What stands out at this site is a phenylalanine on a greasy target helix, with an aspartate right beside it and a glutamate a few residues on. A binder here has to satisfy oil and negative charge almost in the same place. The target is proteinase inhibitor I13 from Pentapetalae, whose family is best known for small proteins that block serine proteases. Everything below, structures and outcomes alike, is a plausible but unverified computed prediction, not a measurement.

Target sequence: MASTTLFILLSLNMSFISFDIYEFMCVCTGKDSWLELVGKKGEEAAIVIESENPYVKAIVLKDGTTITKDFCCDSVCVWVDDCGYVVRTPIIT
Starting binder sequence: PSEEAVKKFPPETQEYLRPLVKKVEEARKEIEEARRREKRIMITIKATLHIISIILIIQLYNEGESKLIITILILMQIIHLIPLIILILQP

The predicted pose of the binder on its target:
Amino acid sequence: MASTTLFILLSLNMSFISFDIYEFMCVCTGKDSWLELVGKKGEEAAIVIESENPYVKAIVLKDGTTITKDFCCDSVCVWVDDCGYVVRTPIIT
Amino acid sequence: PSEEAVKKFPPETQEYLRPLVKKVEEARKEIEEARRREKRIMITIKATLHIISIILIIQLYNEGESKLIITILILMQIIHLIPLIILILQP
């Protein structure tokens, strides 16, 4: 009886750990790349990206800008030239 | 994206973008509602498991289990309760 109860309690504690790990996981949901947007105006592309995948925020950046980012599948960088046109395939990050 | 961002475009582009911005706003509202439902379900499951654990710890105590073991089990419950409280307090 005591050994069985102790085993059940240990199993419940493992379940708590699993739930906490699940809550910390970064999961990529939806469309993850937009090759068709290369050459489009960056601000317009950003709106299209967010309409096709509402889980991400599209950020327009001039090509060559240095950024620090964590990869949690919640953003897309839209790299544009001096004229504001997309120069690289936008990809989920 | 907002109606402010759309207004910076030529009129024909605004007609194209307005439905997209509305779609984003509606989808994000639905995503937030689903997130809140999932959060309530998770809180309910975790709270139920804690209640069951407490009942089982009481049973171990009544069966004469070592007080050291009972103390460790209670401390484990307190440790796991902290993430639950944080989850409840998150917006």
């Amino acid at each position: 009886m005591a050994s069985t109860t102790l085993f059940i309690l240990l199993s419940l504690n493992m379940s708590f750990i699993s739930f906490d790990i699940y809550e910390f996981m970064c999961v990529c949901t939806g469309k993850d790349s937009w090759l068709e947007l290369v050459g489009k105006k960056g601000e317009e592309a950003a709106i299209v990206i967010e309409s096709e995948n509402p889980y991400v925020k599209a950020i327009v950046l001039k090509d060559g800008t240095t950024i620090t980012k964590d990869f949690c599948c919640d953003s897309v960088c839209v790299w544009v030239d001096d004229c504001g046109y997309v120069v690289r395939t936008p990809i989920i990050t | 994206p907002s109606e402010e961002a759309v207004k910076k475009f030529p009129p024909e582009t605004q007609e194209y973008l307005r439905p997209l911005v509305k779609k984003v706003e509606e989808a994000r509202k639905e995503i937030e509602e689903a997130r809140r439902r999932e959060k309530r379900i998770m809180i309910t499951i975790k709270a139920t498991l804690h209640i069951i654990s407490i009942i089982l710890i009481i049973q171990l105590y009544n069966e004469g289990e070592s007080k050291l073991i009972i103390t460790i089990l209670i401390l484990m419950q307190i440790i796991h309760l902290i993430p639950l409280i944080i989850l409840i307090l998150q917006p």

The phenylalanine is Phe19, flanked by Asp20 and Glu23. The same target helix also offers leucines (Leu6, Leu9, Leu10, Leu12), Asn13 and Phe16. A second target surface holds Glu43, Glu44, Ile47, Glu50 and Ser51, followed by a loop with Pro54 and Tyr55. The binder is a 91-residue minibinder. Its long second helix supplies most of the starting contacts, and its third helix covers part of the leucine-rich helix.

The first variant carries Val24Ala/Ser53Asn/Leu68Glu, all on the binder's second and third helices. It ranks lower than the starting design, which stays the running best. Val24 rests against target Glu50 and Ser51; Ala24 keeps only Ser51, probably because alanine is smaller. Asn53 makes firmer contact with Leu9 and Leu12 than Ser53 did, and residue 68 has no steady target contact either way.

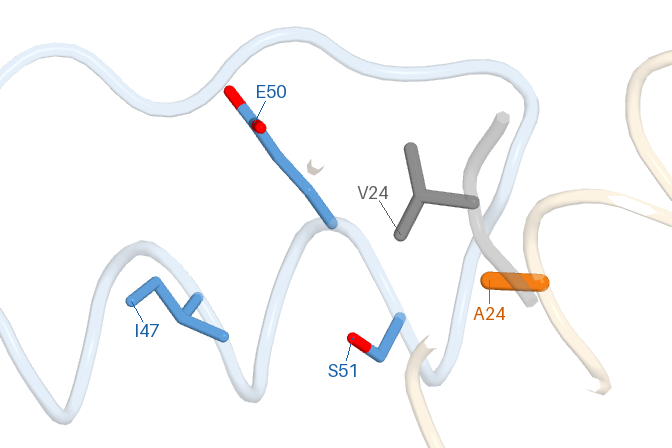
Close-up of Val24Ala near target Glu50, Ser51 and Ile47, with the old side chain gray, the new one orange and the target's residues blue. Each close-up shows one of several predicted models, with close polar atoms joined by dashes; some don't hold up in repeat predictions, and the text doesn't count them.

Next comes Pro1Val/Leu20Val/Glu38Arg/Leu73Phe. This too scores below the running best and is set aside. On the second helix, Leu20 touches target Val48 and Ser51, whereas the shorter Val20 only grazes Ile47 and Ser51, which may contribute. Val1 adds a backbone hydrogen bond to Glu50, Arg38 finds no steady partner, and Phe73 gains Leu10 while keeping Leu6 and Leu9. The extra contacts do not explain the lower rank.

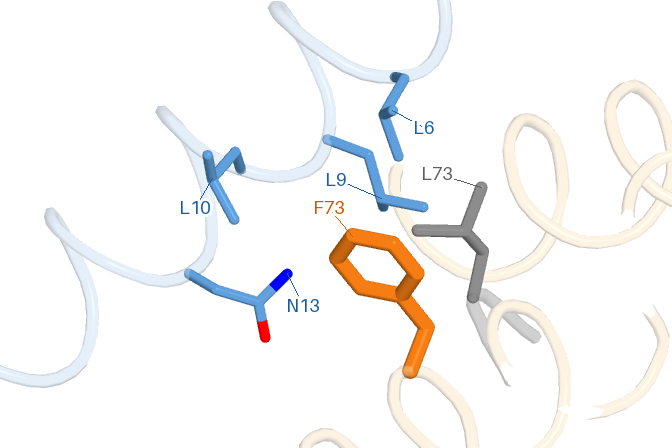
Close-up of Leu73Phe with target Leu6, Leu9, Leu10 and Asn13.

Another variant combines Leu20Met/Lys23Thr/Ile31Met/Met42Lys, four changes along the second helix. The predicted loss is large, and the running best is unchanged. Beforehand, Leu20 covers target Val48 and Ser51, Ile31 meets Pro54 and Tyr55, and Met42 lies against Phe19. The model cannot place this variant reliably, so its new contacts cannot be read. A charged Lys42 facing an aromatic ring is a plausible problem, but nothing here isolates it.

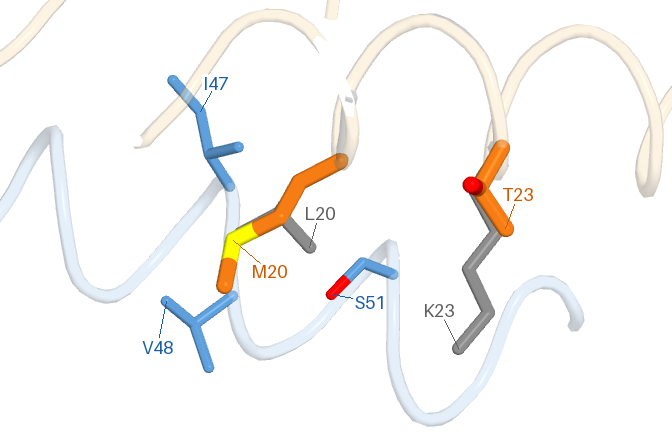
Close-up of Leu20Met and Lys23Thr with target Ile47, Val48 and Ser51.

Arg28Lys/Leu49His/Gln77Asn/His80Ile changes two positions on each of the second and third helices. It ranks above the starting design, and all four changes carry forward. Lys28 keeps the salt bridge to target Glu50 and the hydrogen bonds to the backbone of Pro54 and Val56. His49 gives up Phe19 but gains Leu12 and a hydrogen bond to Asn13, while Ile80 gives up its predecessor's bond to Asn13 and reaches Ile17. Pairing a polar side chain with Asn13 from position 49 may help, though the four changes cannot be separated.

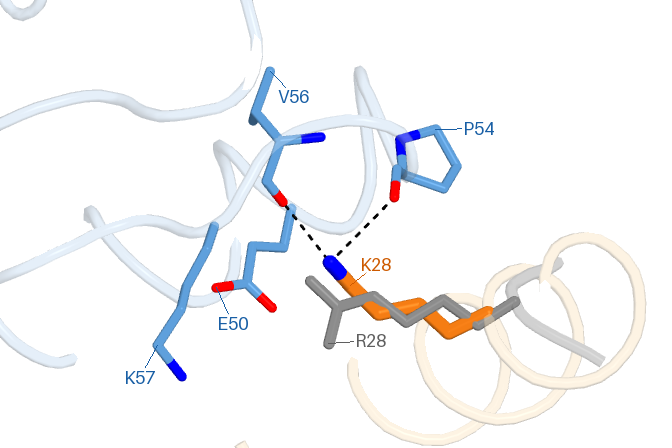
Close-up of Arg28Lys with target Glu50, Pro54, Val56 and Lys57.

On that background, a variant takes Ala5Thr/Glu38Arg/Pro83Ala, one change in each helix. It shows a predicted gain and becomes the running best with all three. Thr5 now touches target Glu43, where Ala5 had no steady contact. Arg38 forms a salt bridge with Glu23, a sensible match of opposite charges that Glu38 could not offer, although Lys46 loses its own bridge to Glu23. Ala83 still rests on Asp20, as Pro83 did.

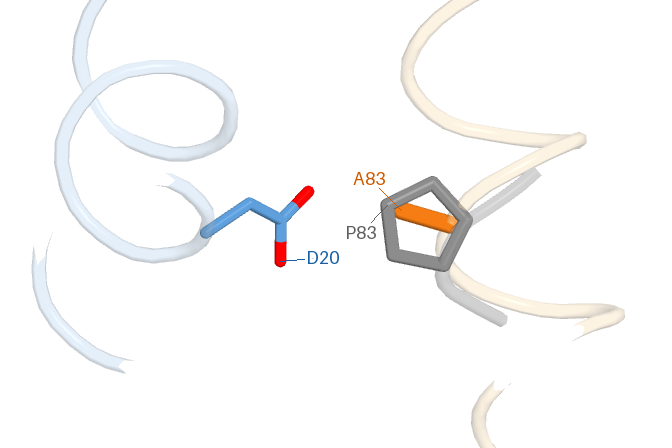
Close-up of Pro83Ala with target Asp20.

Lys28Ala/Leu60Ile/Glu63Arg/Leu73Arg follows. It falls far below the running best and is dropped. Ala28 has no steady target contact, so the salt bridge to Glu50 and the bond to the Val56 backbone both go; losing that charge is a likely part of the damage. Ile60 keeps Thr5 but not Leu6, Arg63 no longer grazes Ala2, and Arg73 abandons Leu9 and Leu10.

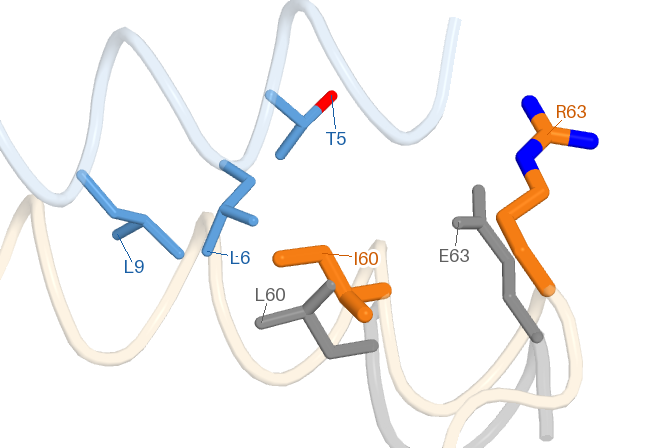
Close-up of Leu60Ile and Glu63Arg with target Thr5, Leu6 and Leu9, the old binder laid onto the new pose.

The variant Val24Ile/Met42Leu/Ile55Pro/Leu68Glu revisits two positions already seen. It scores above the running best, and all four changes are kept. Ile24 holds target Glu50 and Ser51 and also reaches Ile47, as a larger greasy side chain plausibly would. Leu42 stays on Phe19, while residues 55 and 68 lack steady target contact before and after. Nearby, Asn77 picks up a hydrogen bond to Asn13. No single change can claim the gain.

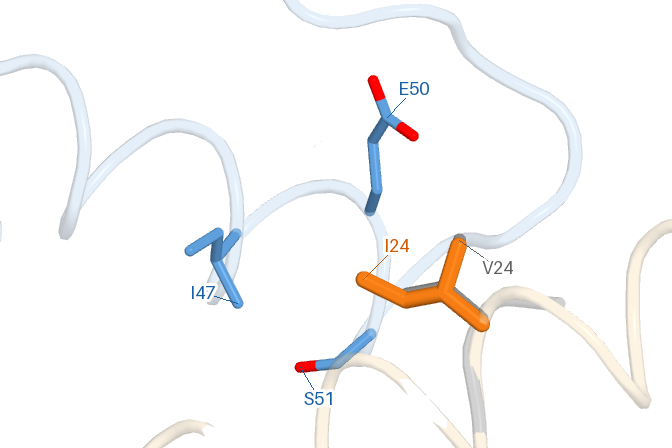
Close-up of Val24Ile with target Ile47, Glu50 and Ser51.

Arg38Leu/Lys46Pro/Leu60Phe alters three positions on the second helix. The predicted loss is large, and the running best stands. Arg38 had bridged target Glu23 and Lys46 had bridged Asp20; Leu38 has no steady contact, and Pro46 keeps only Phe16. Removing two positive charges from an acidic patch probably costs something. Phe60 still meets Thr5 and Leu6, so its own contacts reveal no fault.

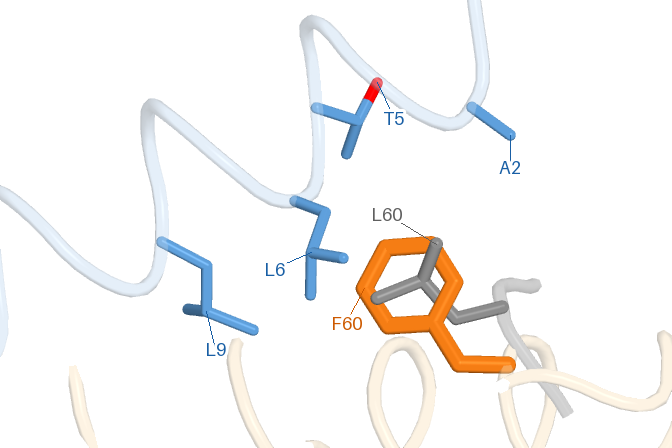
Close-up of Leu60Phe with target Ala2, Thr5, Leu6 and Leu9.

With Ile24Val/Leu42Met/His49Leu, three positions on the second helix return to their starting residues. The variant ranks much lower than the running best, which remains in place. Val24 loses target Ile47 but keeps Glu50 and Ser51. Met42 still covers Phe19, and Leu49 retains Leu12 and Phe16 without the hydrogen bond to Asn13. Leucine's nonpolar side chain cannot replace that bond, a likely though unisolated cost.

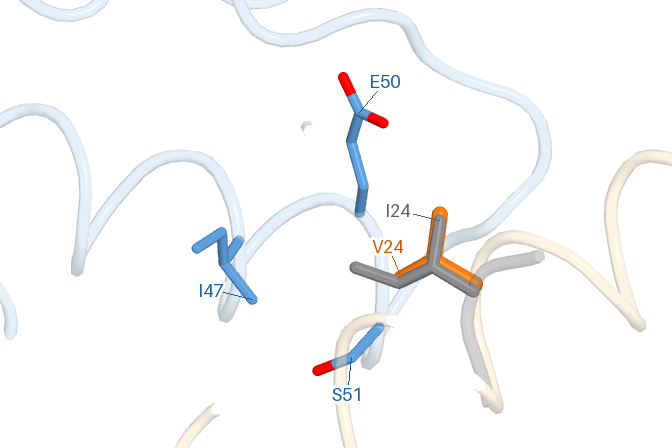
Close-up of Ile24Val with target Ile47, Glu50 and Ser51.

Ile31Ala/Leu42Met/Leu56Met/Leu73Tyr spans the second and third helices. It lands far below the running best and goes no further. Ile31 covers target Pro54 and Tyr55, but the smaller Ala31 merely grazes Tyr55, which may weaken the predicted fit there. Met56 loses Thr5 and keeps Leu9. Tyr73 actually adds Asn13 to Leu9 and Leu10, so more contact at that position does not bring a better rank.

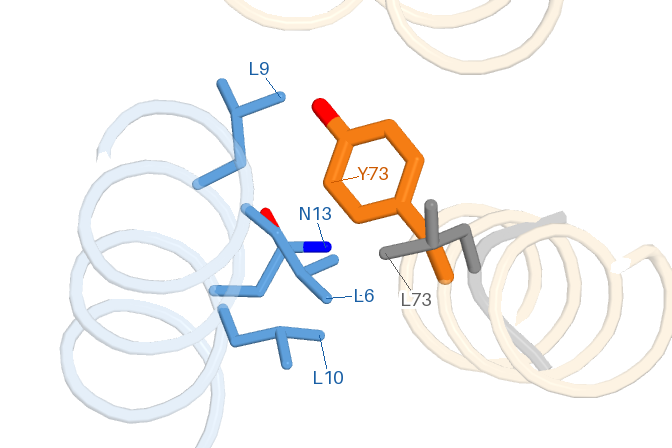
Close-up of Leu73Tyr with target Leu6, Leu9, Leu10 and Asn13.

Phe9Gln/Ile31Leu/Glu63Ile/Met76Ile touches a loop and both long helices. Again there is a large predicted loss, with nothing carried forward. In the running best, Phe9 lies against target Lys41, Glu43 and Glu44, Ile31 covers Pro54 and Tyr55, and Met76 spans Asn13, Met14 and Ile17. The model gives no trustworthy placement for the variant, so the contacts cannot say which change matters.

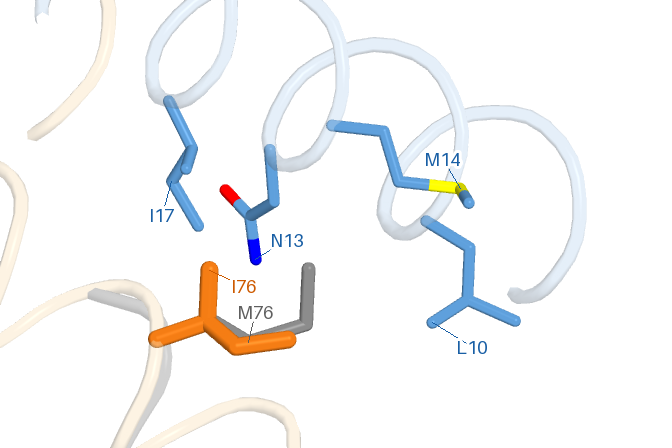
Close-up of Met76Ile with target Leu10, Asn13, Met14 and Ile17, the variant laid onto the earlier design's pose.

Lys28Arg/His49Leu/Asn77Gln/Ile80His restores four starting residues together. It ranks far lower than the running best, so Lys28, His49, Asn77 and Ile80 all stay. Arg28 keeps its salt bridge to target Glu50 and bonds to the backbone of Pro54 and Val56. At Asn13, the hydrogen bonds from His49 and Asn77 give way to one from His80, which also loses Ile17. That exchange may contribute, but the contacts do not account for the size of the drop.

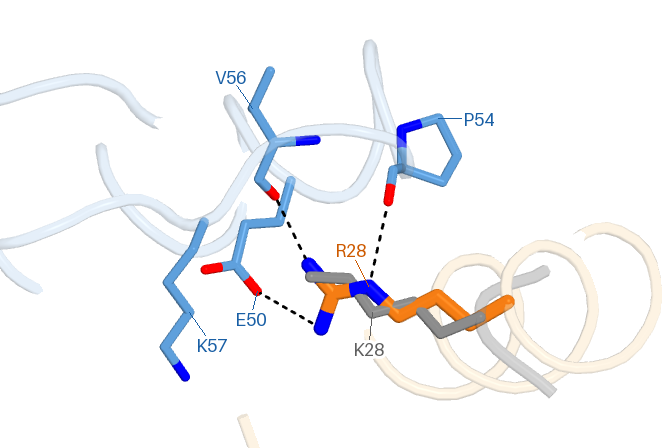
Close-up of Lys28Arg with target Glu50, Pro54, Val56 and Lys57.

Tyr16Met/Lys23Tyr/Ile24Glu/Met76Val changes three second-helix positions and one on the third. It scores far below the running best and is discarded. The whole binder settles differently: Glu24 leaves target Ile47, Glu50 and Ser51 for Ser33 and Ile91, and Tyr23 swaps a hydrogen bond to the Ser51 backbone for Arg88 and Thr89. Glu24 would bring negative charge towards Glu50, a likely source of repulsion. Val76 keeps Asn13 but loses Met14 and Ile17.

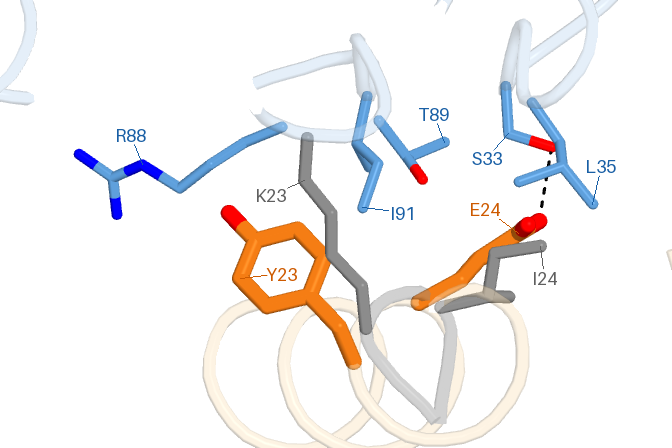
Close-up of Ile24Glu and Lys23Tyr with target Ser33, Leu35, Arg88, Thr89 and Ile91, the old binder laid onto the new pose.

Lys28Asn/Arg38Met/His49Ile/Ile57Phe lies entirely on the second helix. The outcome is a large predicted loss, and the running best is retained. The binder moves on the target. Asn28 only grazes Pro54, and Met38 meets Tyr22, so the bridges to Glu50 and Glu23 both vanish, as expected when positive side chains become uncharged. Ile49 keeps only Leu12; His50 and Ser53 now bond to Asn13, and Phe57 gains firmer contact with Leu9.

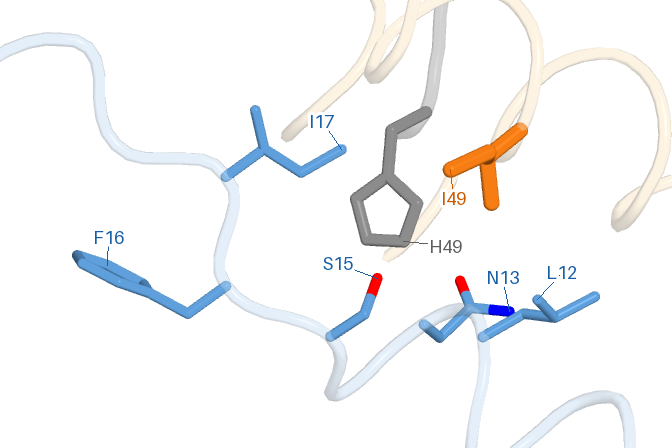
Close-up of His49Ile with target Leu12, Asn13, Ser15, Phe16 and Ile17.

Ile31Tyr/Glu65Gln/Leu73Gln/Asn77Lys mixes the two long helices and the loop between them. This variant ranks far below the running best, which does not change. Tyr31 keeps target Tyr55 but loses Pro54. Gln73 holds Leu9 and bonds to Asn13, yet gives up Leu10; a polar side chain is probably a poorer match for the leucines. Lys77 has no steady contact where Asn77 had bonded to Asn13, and Gln65 just grazes Ser3.

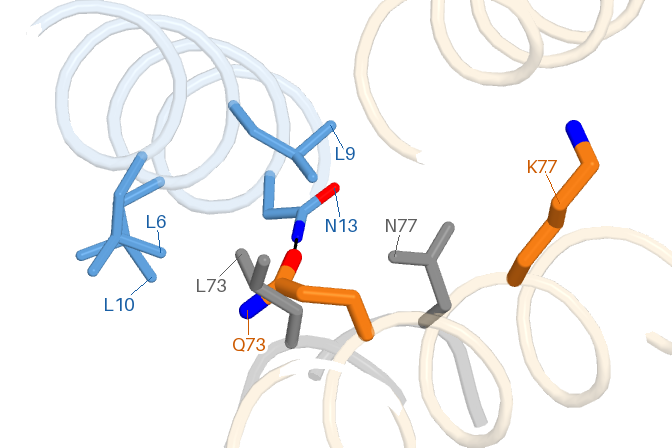
Close-up of Leu73Gln and Asn77Lys with target Leu6, Leu9, Leu10 and Asn13.

Phe9Gln/Ala27Pro/Lys28Glu/Ile69Tyr combines a loop change with three in the helices. It suffers a large predicted loss and is not adopted. The binder is displaced: Gln9 loses target Lys41, Glu43 and Glu44, Pro27 trades Pro54 for Arg88, and Glu28 ends against Ile91. Glu28 would have faced Glu50 with like charge, which may help drive the shift. Tyr69 still touches Leu6.

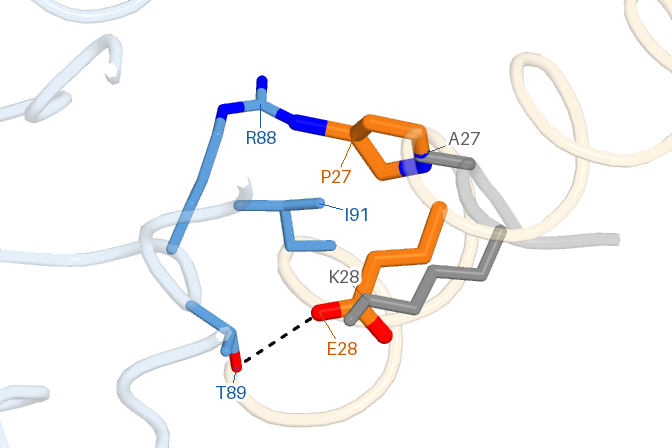
Close-up of Lys28Glu and Ala27Pro with target Arg88, Thr89 and Ile91, the old binder laid onto the new pose.

The best design overall is therefore the one reached with Val24Ile/Met42Leu/Ile55Pro/Leu68Glu, built on the two earlier sets of accepted changes. It ranks far above the starting design, and its interface is predicted with confidence.

Final binder sequence: PSEETVKKFPPETQEYLRPLVKKIEEAKKEIEEARRRRKRILITIKATHHIISIPLIIQLYNEGESKEIITILILMNIIILIALIILILQP

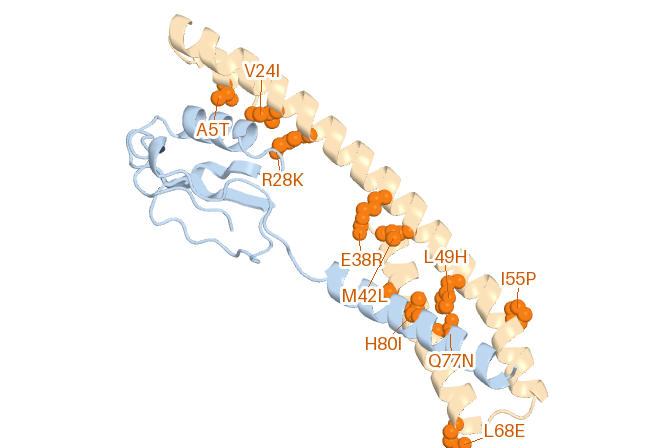
The whole final complex, with the target pale blue, the binder pale orange and the side chains that differ from the start shown as orange spheres.

For this target, the predictions favor a binder whose second helix matches charge and grease by position. Position 28 wants a positive side chain facing Glu50: alanine, asparagine and glutamate all accompany large losses. Lysine is the version kept, though arginine makes similar contacts and was never tested alone. Arginine at 38 and lysine at 46 suit the acidic stretch around Asp20 and Glu23; uncharged replacements there coincide with losses.

Position 24 favors a greasy side chain large enough to reach Ile47, with isoleucine ahead of valine, alanine and glutamate in the sets tried. Isoleucine at 31 covers Pro54 and Tyr55, and leucine at 42 covers Phe19. Near Asn13, histidine at 49 and asparagine at 77 are the favored polar partners, while leucine at 73 and methionine at 76 serve the greasy surface around them. Phenylalanine at 9 also looks worth keeping.

What to avoid is negative charge near Glu50, loss of positive charge near Asp20 and Glu23, and polar or charged side chains against the leucines. Extra contact alone is a poor guide, as the aromatic changes at 73 show. Because every variant combined several changes, these are preferences to test one at a time, not settled rules.